Engineer: This site on a BLUF domain-containing protein combines a largely nonpolar helix face, charged residues at one end of it, and a strand and loop with backbone groups to satisfy. How does a 70-residue minibinder cover the greasy parts without stranding the polar ones?

The target is: MLYRLIFVSDAVGPTGTTTLSIAQILGVSERNNRRDDLCSAVLFHGGKILQAVEGARADIDRLMRRLSTDPRHCSLRILSDDPIDSRRIKSPMALCAVPAREVSRRLGQRDLTQLSAEEARTLLGACPQSWRVAA

The starting binder is: MLSKEEFREEFKRNNPDLFRILERRGLDDEYIEVLYRFYVLMQENQEEALRFFRRYRRIFDEIMRLEAEQ

Modelled complex:
């Protein structure tokens, strides 16, 4: 049984520049997801990280346990956790192509933590390589 | 958006030990340029930023290794 987990978190601890931390998150996440047969779509915006992850229940649960103790992810909040028929995300790591101004326009006054699960799914679906139809 | 010089100064301020290691090895100009280009791409197009990250993975991995040694 495959699931899709959508969640949001803060990108990095309290004070540092986010560039190096973003690079660390990308490198670690791509390696771990490839190892654990997880596919993910990620968007960094306004100091937050929005992610959709697809995979088997045990692999997703293992990821969540790992993230709950990872200093690079703070304030993790699950937006949805649903069974799915097939994967829509085809790579261990994909980043959203939507420009920051367009993301801000879609959010209005909100930040990523204030999205509904459906709004988050729609926003991540604007990342074309992340939402391919599985055969 | 920071200029390259502003980015270099911010990097030095936030990562003084790593900067010193890079400077001692003569790597600061090249590696900070790679980080700056990644910074710019992350503001404009994250998909392109990921492709850039993968293309320069050797440099990013070395930066992470040097940081972890501190």
């Amino acid at each position: 049984m495959l699931y899709r987990l959508i969640f949001v978190s803060d990108a990095v601890g309290p004070t540092g520049t986010t560039t190096l931390s973003i690079a660390q998150i990308l490198g670690v996440s791509e390696r771990n997801n490839r190892r654990d047969d997880l596919c993910s779509a990620v968007l960094f915006h306004g100091g937050k990280i929005l992610q959709a992850v697809e995979g088997a229940r045990a692999d997703i649960d293992r990821l969540m346990r790992r993230l709950s103790t990872d200093p690079r992810h703070c304030s993790l909040r699950i937006l949805s956790d649903d069974p799915i028929d097939s994967r829509r995300i085809k790579s261990p790591m994909a980043l959203c192509a939507v420009p920051a101004r367009e993301v801000s326009r879609r959010l209005g006054q909100r930040d990523l933590t204030q999205l509904s699960a459906e709004e988050a799914r729609t926003l991540l679906g604007a990342c074309p390589q992340s939402w391919r139809v599985a055969a | 958006m920071l200029s390259k010089e502003e980015f270099r100064e911010e990097f030095k301020r936030n990562n003084p030990d790593l900067f010193r290691i890079l400077e001692r090895r003569g790597l600061d100009d090249e590696y900070i340029e790679v980080l700056y280009r990644f910074y710019v791409l992350m503001q404009e197009n994250q998909e392109e930023a990921l492709r850039f990250f993968r293309r320069y993975r050797r440099i990013f991995d070395e930066i992470m290794r040097l940081e972890a040694e501190q």

Analyst: Every structure and binding verdict here comes from computation, not measurement. Edited residues belong to the binder, and their contact partners to the target. Each variant is built on, and compared with, the best design so far.

Engineer: Binder Phe38 lies against target Thr19, Ile22, Ala23 and Leu26, while Gln43 grazes Ala100. Would Phe38→Ile + Gln43→Met tighten or loosen the grip?

Analyst: Loosen it greatly, by prediction. No reliable bound arrangement emerges. Isoleucine may be too small to cover that helix face, though either edit could be responsible.

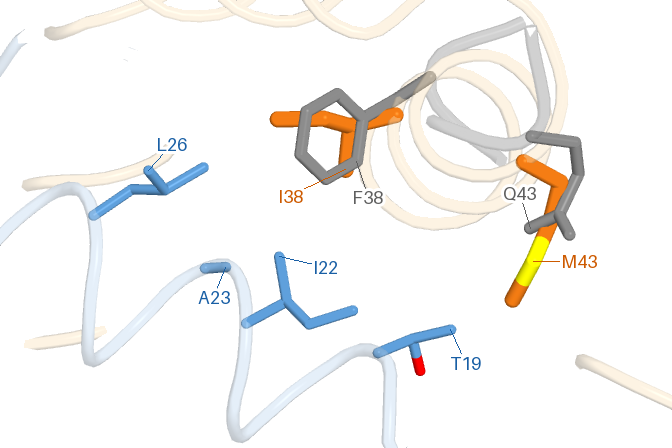
Phe38→Ile + Gln43→Met by target Thr19, Ile22, Ala23 and Leu26, with old side chains gray, new ones orange and target residues blue. These views use one predicted model apiece and draw its polar contacts as dashes; some don't hold up in repeat predictions, and the text doesn't count them.

Engineer: Glu47 rests on target Ala97, and Met64 on Ala23 and Gln24. Explain what Glu47→Ala + Met64→Phe does to binding.

Analyst: It enhances predicted binding, and both edits carry forward. The partners stay the same. Perhaps alanine avoids burying a charge beside Ala97, or the ring covers the helix better.

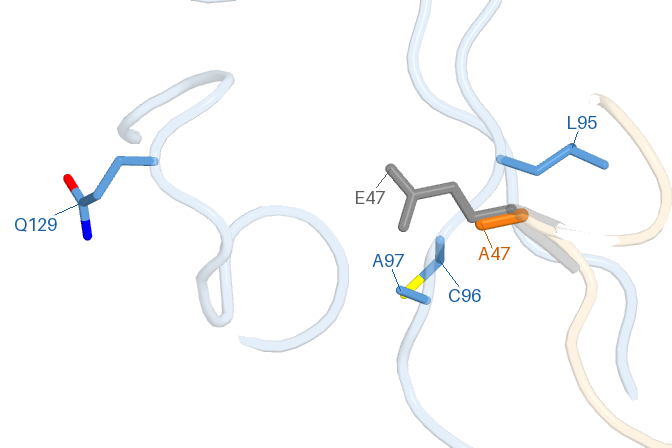
Glu47→Ala by target Leu95, Cys96, Ala97 and Gln129.

Engineer: Leu50 sits against target Met93, Ala94 and Leu95, and Arg57 forms a salt bridge with Glu30. Say whether Leu50→Thr + Arg57→Asn raises binding.

Analyst: It doesn't; predicted binding falls sharply. Thr50 retains only Leu95, and Asn57 has no lasting partner. Both side chains are probably too short, and asparagine also lacks the charge.

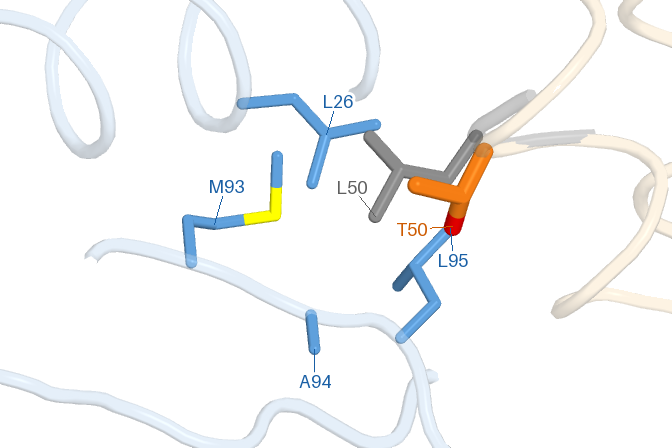
Leu50→Thr by target Leu26, Met93, Ala94 and Leu95.

Engineer: Leu18 brushes target Leu20, and Leu35 leans on it. Is Leu18→Tyr + Leu35→Gln expected to keep, gain or lose binding?

Analyst: Expected to lose much of it. No dependable complex appears. More polar side chains might disturb the Leu20 contact or the binder's own core.

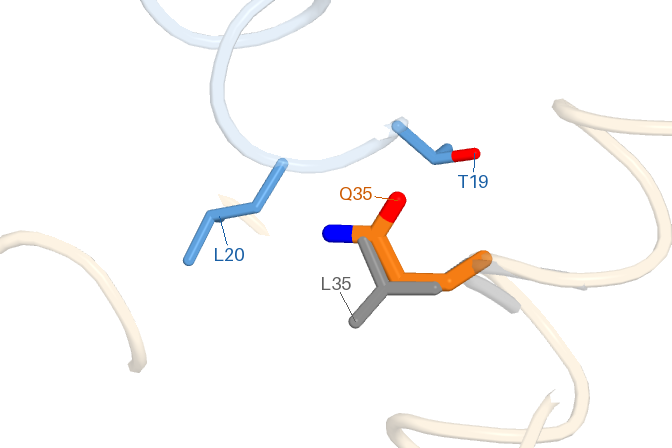
Leu35→Gln, overlaid on the earlier design's pose, by target Thr19 and Leu20.

Engineer: Glu10 has no regular target partner, and Gln43 only grazes Ala100. Would Glu10→Arg + Gln43→Asp tighten or loosen the grip?

Analyst: Tighten it, in the model, so both stay. Arg10 has no steady partner either, but Asp43 makes a backbone-to-backbone hydrogen bond with Ala100. Binder Gln46 and Ala47 bond likewise with target Cys96, and binder Asn45 meets Ala97. Since these are main-chain bonds, the gain may reflect better seating of this segment.

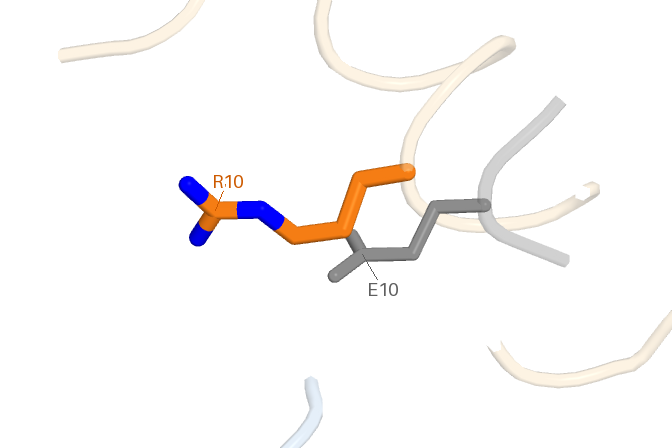
Glu10→Arg, with no target residue close enough to draw.

Engineer: Ile59 and Glu69 make no lasting target contact. Explain what Ile59→Val + Glu69→Ala does.

Analyst: It leaves predicted binding about unchanged and isn't adopted. Neither replacement engages the target, which is probably why.

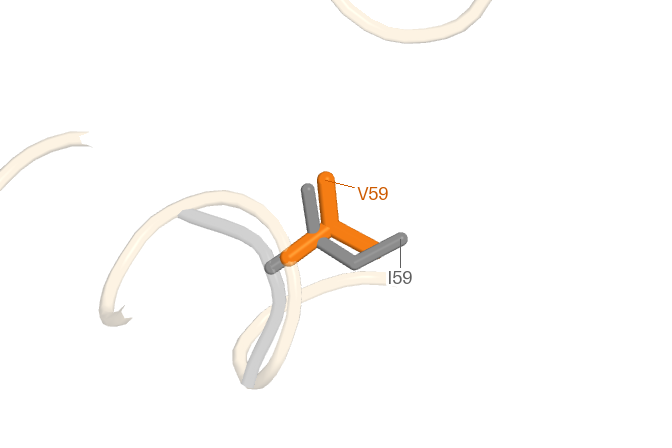
Ile59→Val, with no target residue close enough to draw.

Engineer: Leu50 covers target Met93, Ala94 and Leu95, while Arg54 pairs with Glu30 and hydrogen-bonds to Met93's backbone. Say whether Leu50→Phe + Arg54→Tyr raises binding.

Analyst: It doesn't; modelled binding drops steeply. Phe50 now meets Leu26, Val42, Phe44 and Leu95, and Tyr54 turns to Val133 and Ala134. Binder Asp43 and Gln46 lose their backbone bonds to Ala100 and Cys96, suggesting that the rings displace that segment.

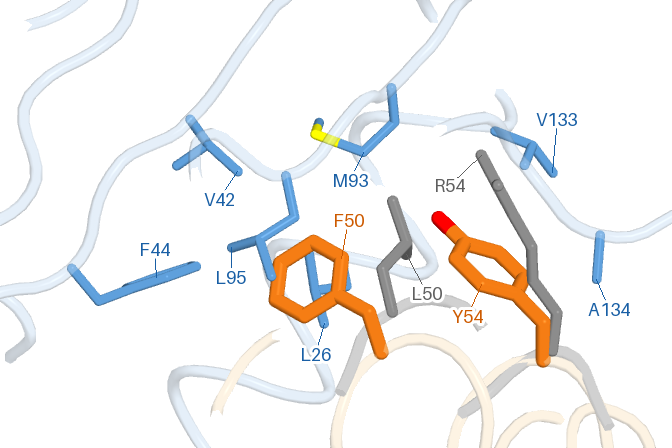
Leu50→Phe + Arg54→Tyr by target Leu26, Phe44, Met93, Leu95 and Val133.

Engineer: Asn14 has no steady partner, Asn15 skims target Leu20, and Arg54 holds Glu30 and Met93. Should Asn14→Gln + Asn15→His + Arg54→His keep, gain or lose binding?

Analyst: It is predicted to gain, and all three carry forward. Gln14 reaches Thr18, His15 lies on Thr18 and Leu20, and binder Arg10 now hydrogen-bonds to Thr19. His54 gives up the salt bridge and Met93 bond, but rests against Glu30 and hydrogen-bonds to it. Wider coverage around Thr18 may explain the gain, though no edit is isolated.

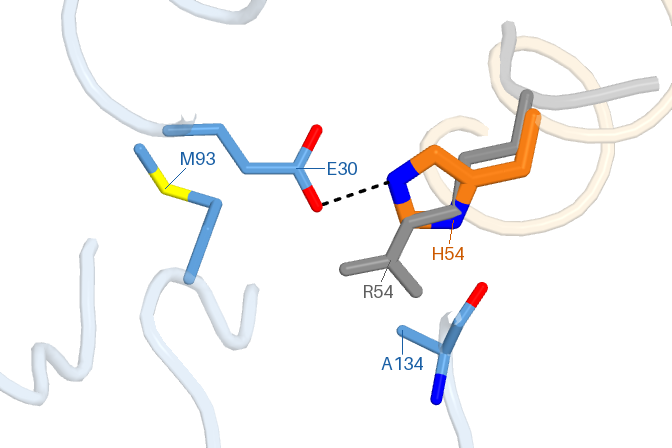
Arg54→His by target Glu30, Met93 and Ala134.

Engineer: His15 touches target Thr18 and Leu20, and Asn45 touches Ala97. Would His15→Met + Asn45→Phe tighten or loosen the grip?

Analyst: Loosen it severely, the prediction says, with no convincing placement. Both sit in binder loops, whose shapes may depend on polar side chains.

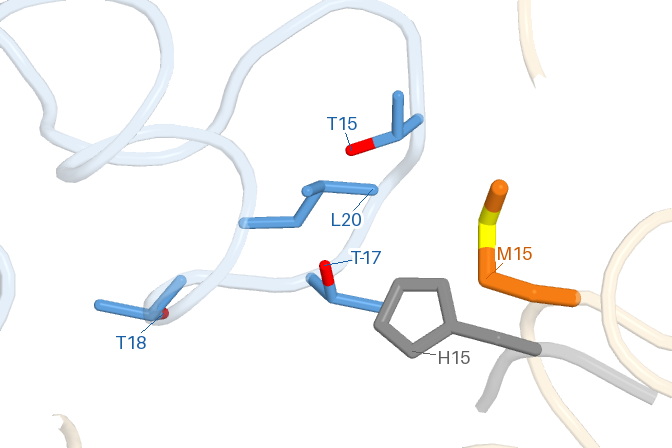
His15→Met by target Thr15, Thr17, Thr18 and Leu20.

Engineer: Phe38 spans the target helix from Thr19 to Leu26, Phe60 meets Ala23, and Ile63 meets Leu20. Explain what Phe38→Tyr + Phe60→His + Ile63→Val does.

Analyst: It badly impairs predicted binding. Tyr38 loses Ile22, His60 hardly reaches Ala23, and Val63 lets go. Binder Tyr31 and Leu35 pick up Leu20, apparently too little to offset the thinner nonpolar cover.

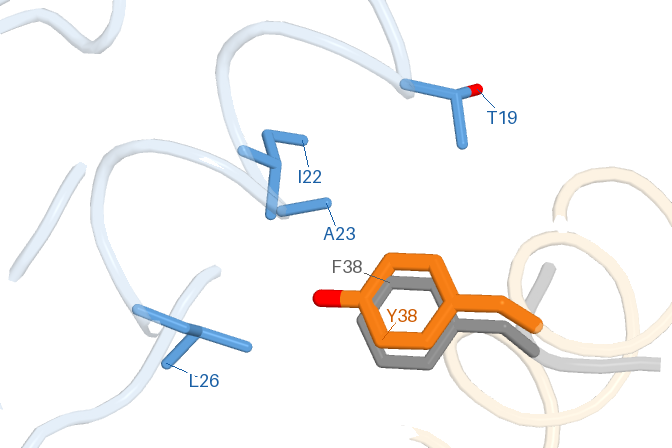
Phe38→Tyr by target Thr19, Ile22, Ala23 and Leu26.

Engineer: Phe7 rests on target Thr19. Gln46 lies against Phe44 and Leu95 and hydrogen-bonds to the backbones of Phe44 and Cys96. Say whether Phe7→Ala + Gln46→Met raises binding.

Analyst: It doesn't; computed binding is far lower, with no trustworthy complex. Methionine lacks glutamine's hydrogen-bonding amide and alanine lacks the ring, so either loss could matter.

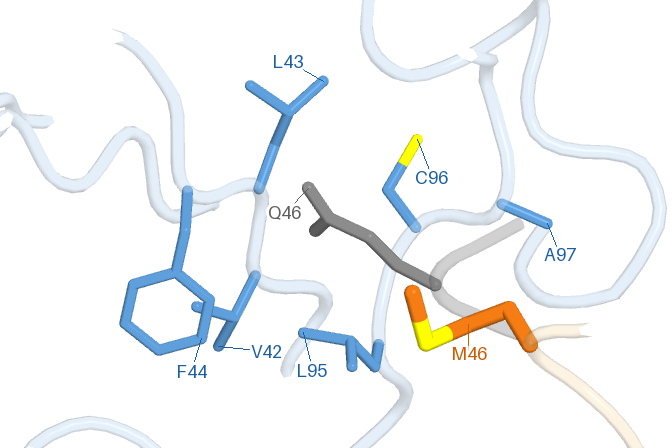
Gln46→Met by target Phe44, Leu95 and Cys96.

Engineer: Arg10 bonds to target Thr19, Phe38 covers the helix, and Asn45 meets Ala97. Is Arg10→Lys + Phe38→Lys + Asn45→Lys likely to keep, gain or lose binding?

Analyst: A large loss is predicted, and the binder finds no clear position. Burying lysine's charge against nonpolar surface is a plausible cost.

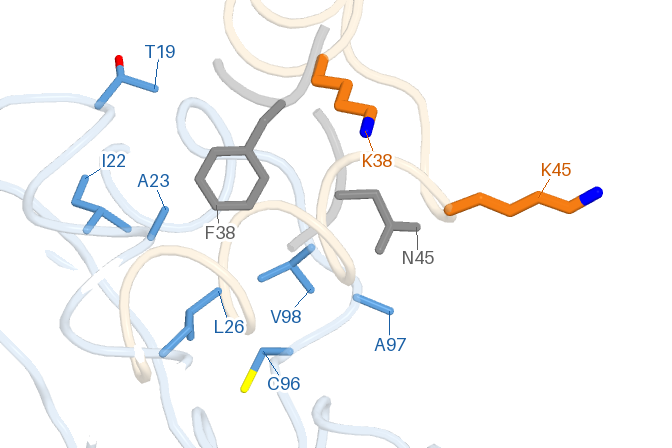
Phe38→Lys + Asn45→Lys, overlaid on the earlier design's pose, by target Ile22, Leu26 and Ala97.

Engineer: Binder Glu44 skims target Val98 and Pro99, while Phe38 lies on Thr19, Ile22, Ala23 and Leu26. Would Phe38→Tyr + Glu44→Arg tighten or loosen the grip?

Analyst: Loosen it, as modelled. Arg44 only brushes Ala97 through Pro99. Tyr38 again misses Ile22, and binder Phe53 loses Leu26, hinting that even an added hydroxyl fits poorly here.

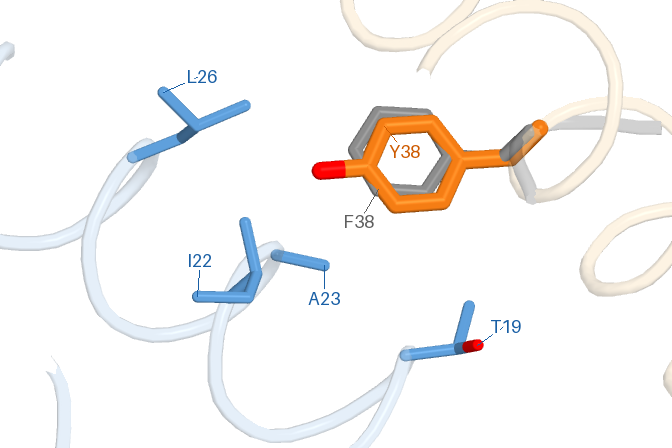
Phe38→Tyr by target Thr19, Ile22, Ala23 and Leu26.

Engineer: Gln46 bonds to target Phe44 and Cys96. Phe53 covers Ala23, Leu26 and Gly27, and Phe64 covers Leu20, Ala23 and Gln24. Explain what Gln46→Met + Phe53→Arg + Phe64→Leu does.

Analyst: It heavily impairs expected binding, leaving no credible arrangement. Alanine and glycine offer a flat surface that probably suits a ring better than arginine, though the missing amide could also account for it.

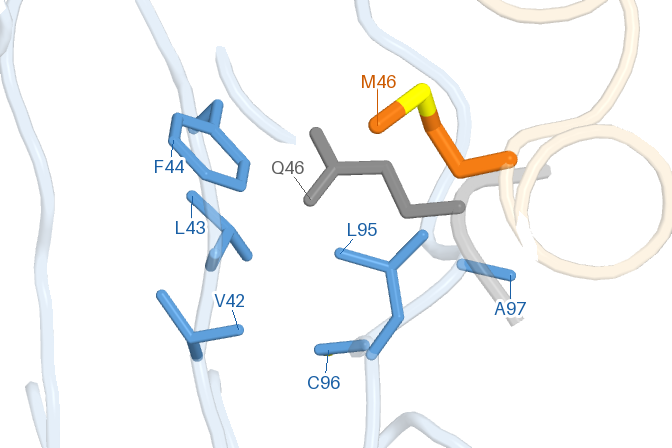
Gln46→Met by target Phe44, Leu95 and Cys96.

Engineer: Ile63 touches target Leu20, and Gln46 has those same bonds. Say whether Gln46→Lys + Ile63→Leu raises binding.

Analyst: It doesn't; predicted binding is much weaker. Leu63 keeps Leu20, but Lys46 lies on Leu95 and Ala97 without either bond, and binder Asp43 loses its bond to Ala100. That points toward position 46 without proving it.

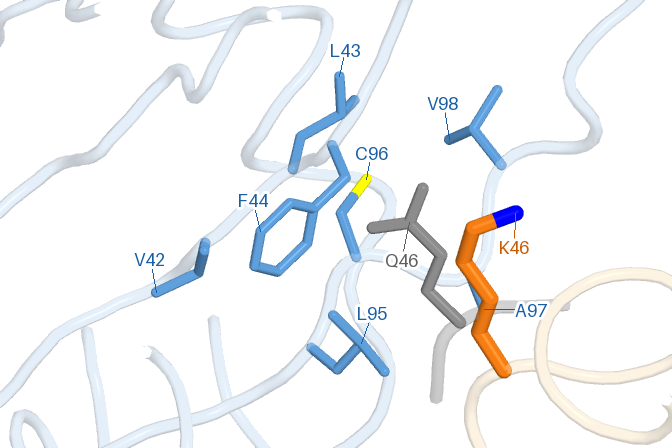
Gln46→Lys by target Phe44, Leu95, Cys96 and Ala97.

Engineer: Binder Leu22, Glu48 and Glu69 lack regular target partners. Should Leu22→Met + Glu48→Ala + Glu69→Gln keep, gain or lose binding?

Analyst: It is expected to keep it, and the best design so far stands. The replacements also stay off the target, which likely explains the tolerance.

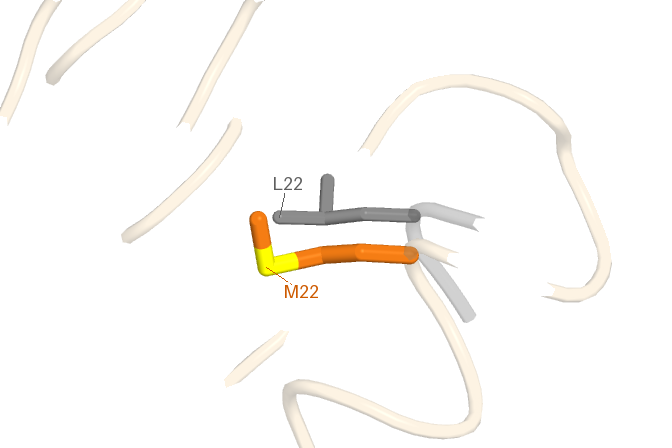
Leu22→Met, with no target residue close enough to draw.

Engineer: Gln14 meets target Thr18, while Phe38 and Phe64 cover the helix around Ala23. Would Gln14→Asn + Phe38→Leu + Phe64→Val tighten or loosen the grip?

Analyst: Loosen it greatly, by prediction. Asn14 loses Thr18, Leu38 keeps only Thr19 and Ala23, and Val64 only Gln24. The hydrogen bonds from binder Arg10 and His54 also vanish. The smaller side chains seem to fall short.

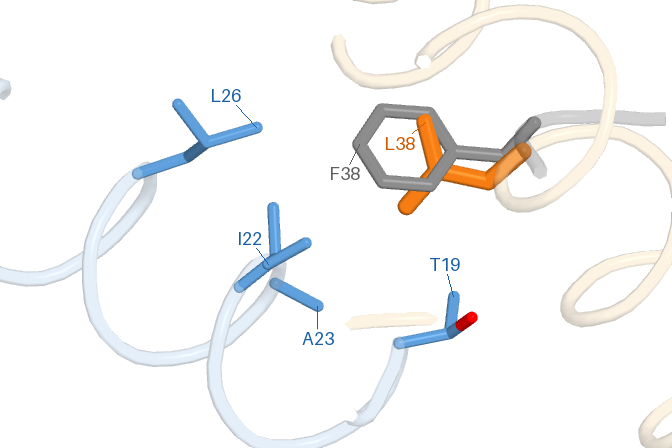
Phe38→Leu by target Thr19, Ile22, Ala23 and Leu26.

Engineer: Met42 touches target Phe44, Leu50 lies along Met93 through Leu95, and Glu67 grazes Leu20 and Gln24. Explain what Met42→Leu + Leu50→Ile + Glu67→Trp does.

Analyst: It strongly impairs computed binding. Leu42 adds Ile22 and Trp67 covers Leu20, Ser21 and Gln24, but Ile50 trades Met93 and Ala94 for Leu26. Binder Asp43 and Gln46 lose their bonds to Ala100 and Cys96, which may outweigh the added packing.

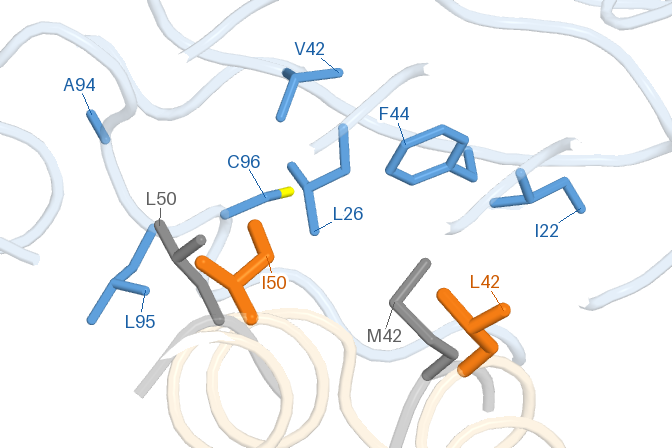
Leu50→Ile + Met42→Leu by target Ile22, Leu26, Phe44 and Leu95.

Engineer: His15 rests on target Thr18 and Leu20, and Gln46 bonds to Phe44 and Cys96. Say whether His15→Leu + Gln46→Val raises binding.

Analyst: It doesn't; modelled binding falls sharply. Leu15 only skims Thr17 and Leu20, and Val46 touches Leu95 and Ala97 without hydrogen bonds. Binder Arg10 and Asp43 lose theirs too. A new salt bridge from binder Asp61 to target Arg31 apparently cannot compensate.

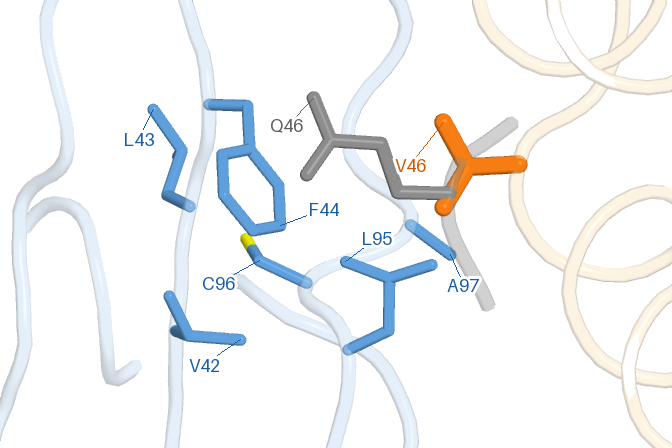
Gln46→Val by target Phe44, Leu95, Cys96 and Ala97.

Engineer: Which design comes out best overall?

Analyst: The one carrying Glu10→Arg + Asn14→Gln + Asn15→His + Gln43→Asp + Glu47→Ala + Arg54→His + Met64→Phe. Its predicted binding is far better than the start's, and its interface is modelled with confidence.

Its sequence is: MLSKEEFRERFKRQHPDLFRILERRGLDDEYIEVLYRFYVLMDENQAEALRFFHRYRRIFDEIFRLEAEQ

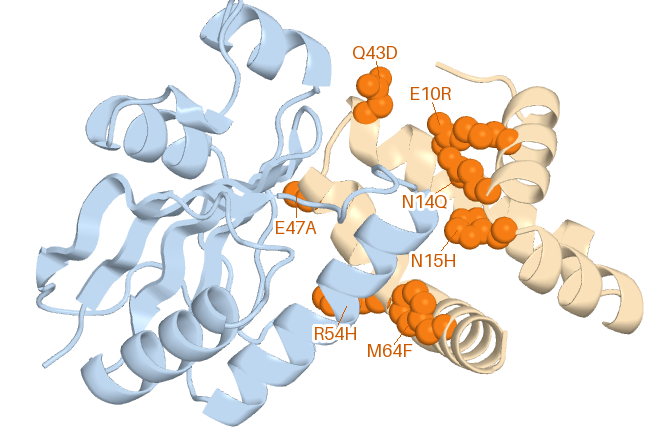
The whole final complex, with the target pale blue, the binder pale orange and side chains that differ from the start as orange spheres.

Engineer: What does this target want from a binder?

Analyst: The edits come in groups, so individual roles are inferred. The predictions favor phenylalanine at binder positions 38, 53, 60 and 64, covering the target helix around Ala23. They favor Gln46, whose amide can bond to target Phe44's backbone, and Leu50, whose replacements all lose Met93 and Ala94. Binder Asp43, Gln46 and a small Ala47 bond through their backbones to target Ala100 and Cys96.

At the rim, polar side chains are preferred: binder Arg10, Gln14 and His15 by target Thr18 through Leu20, and His54 and Arg57 by Glu30. Binder positions 22, 48, 59 and 69 tolerate the changes tried. The predictions argue against shrinking the central rings or making them polar, reshaping Leu50, replacing Gln46, or adding packing at the expense of backbone hydrogen bonds.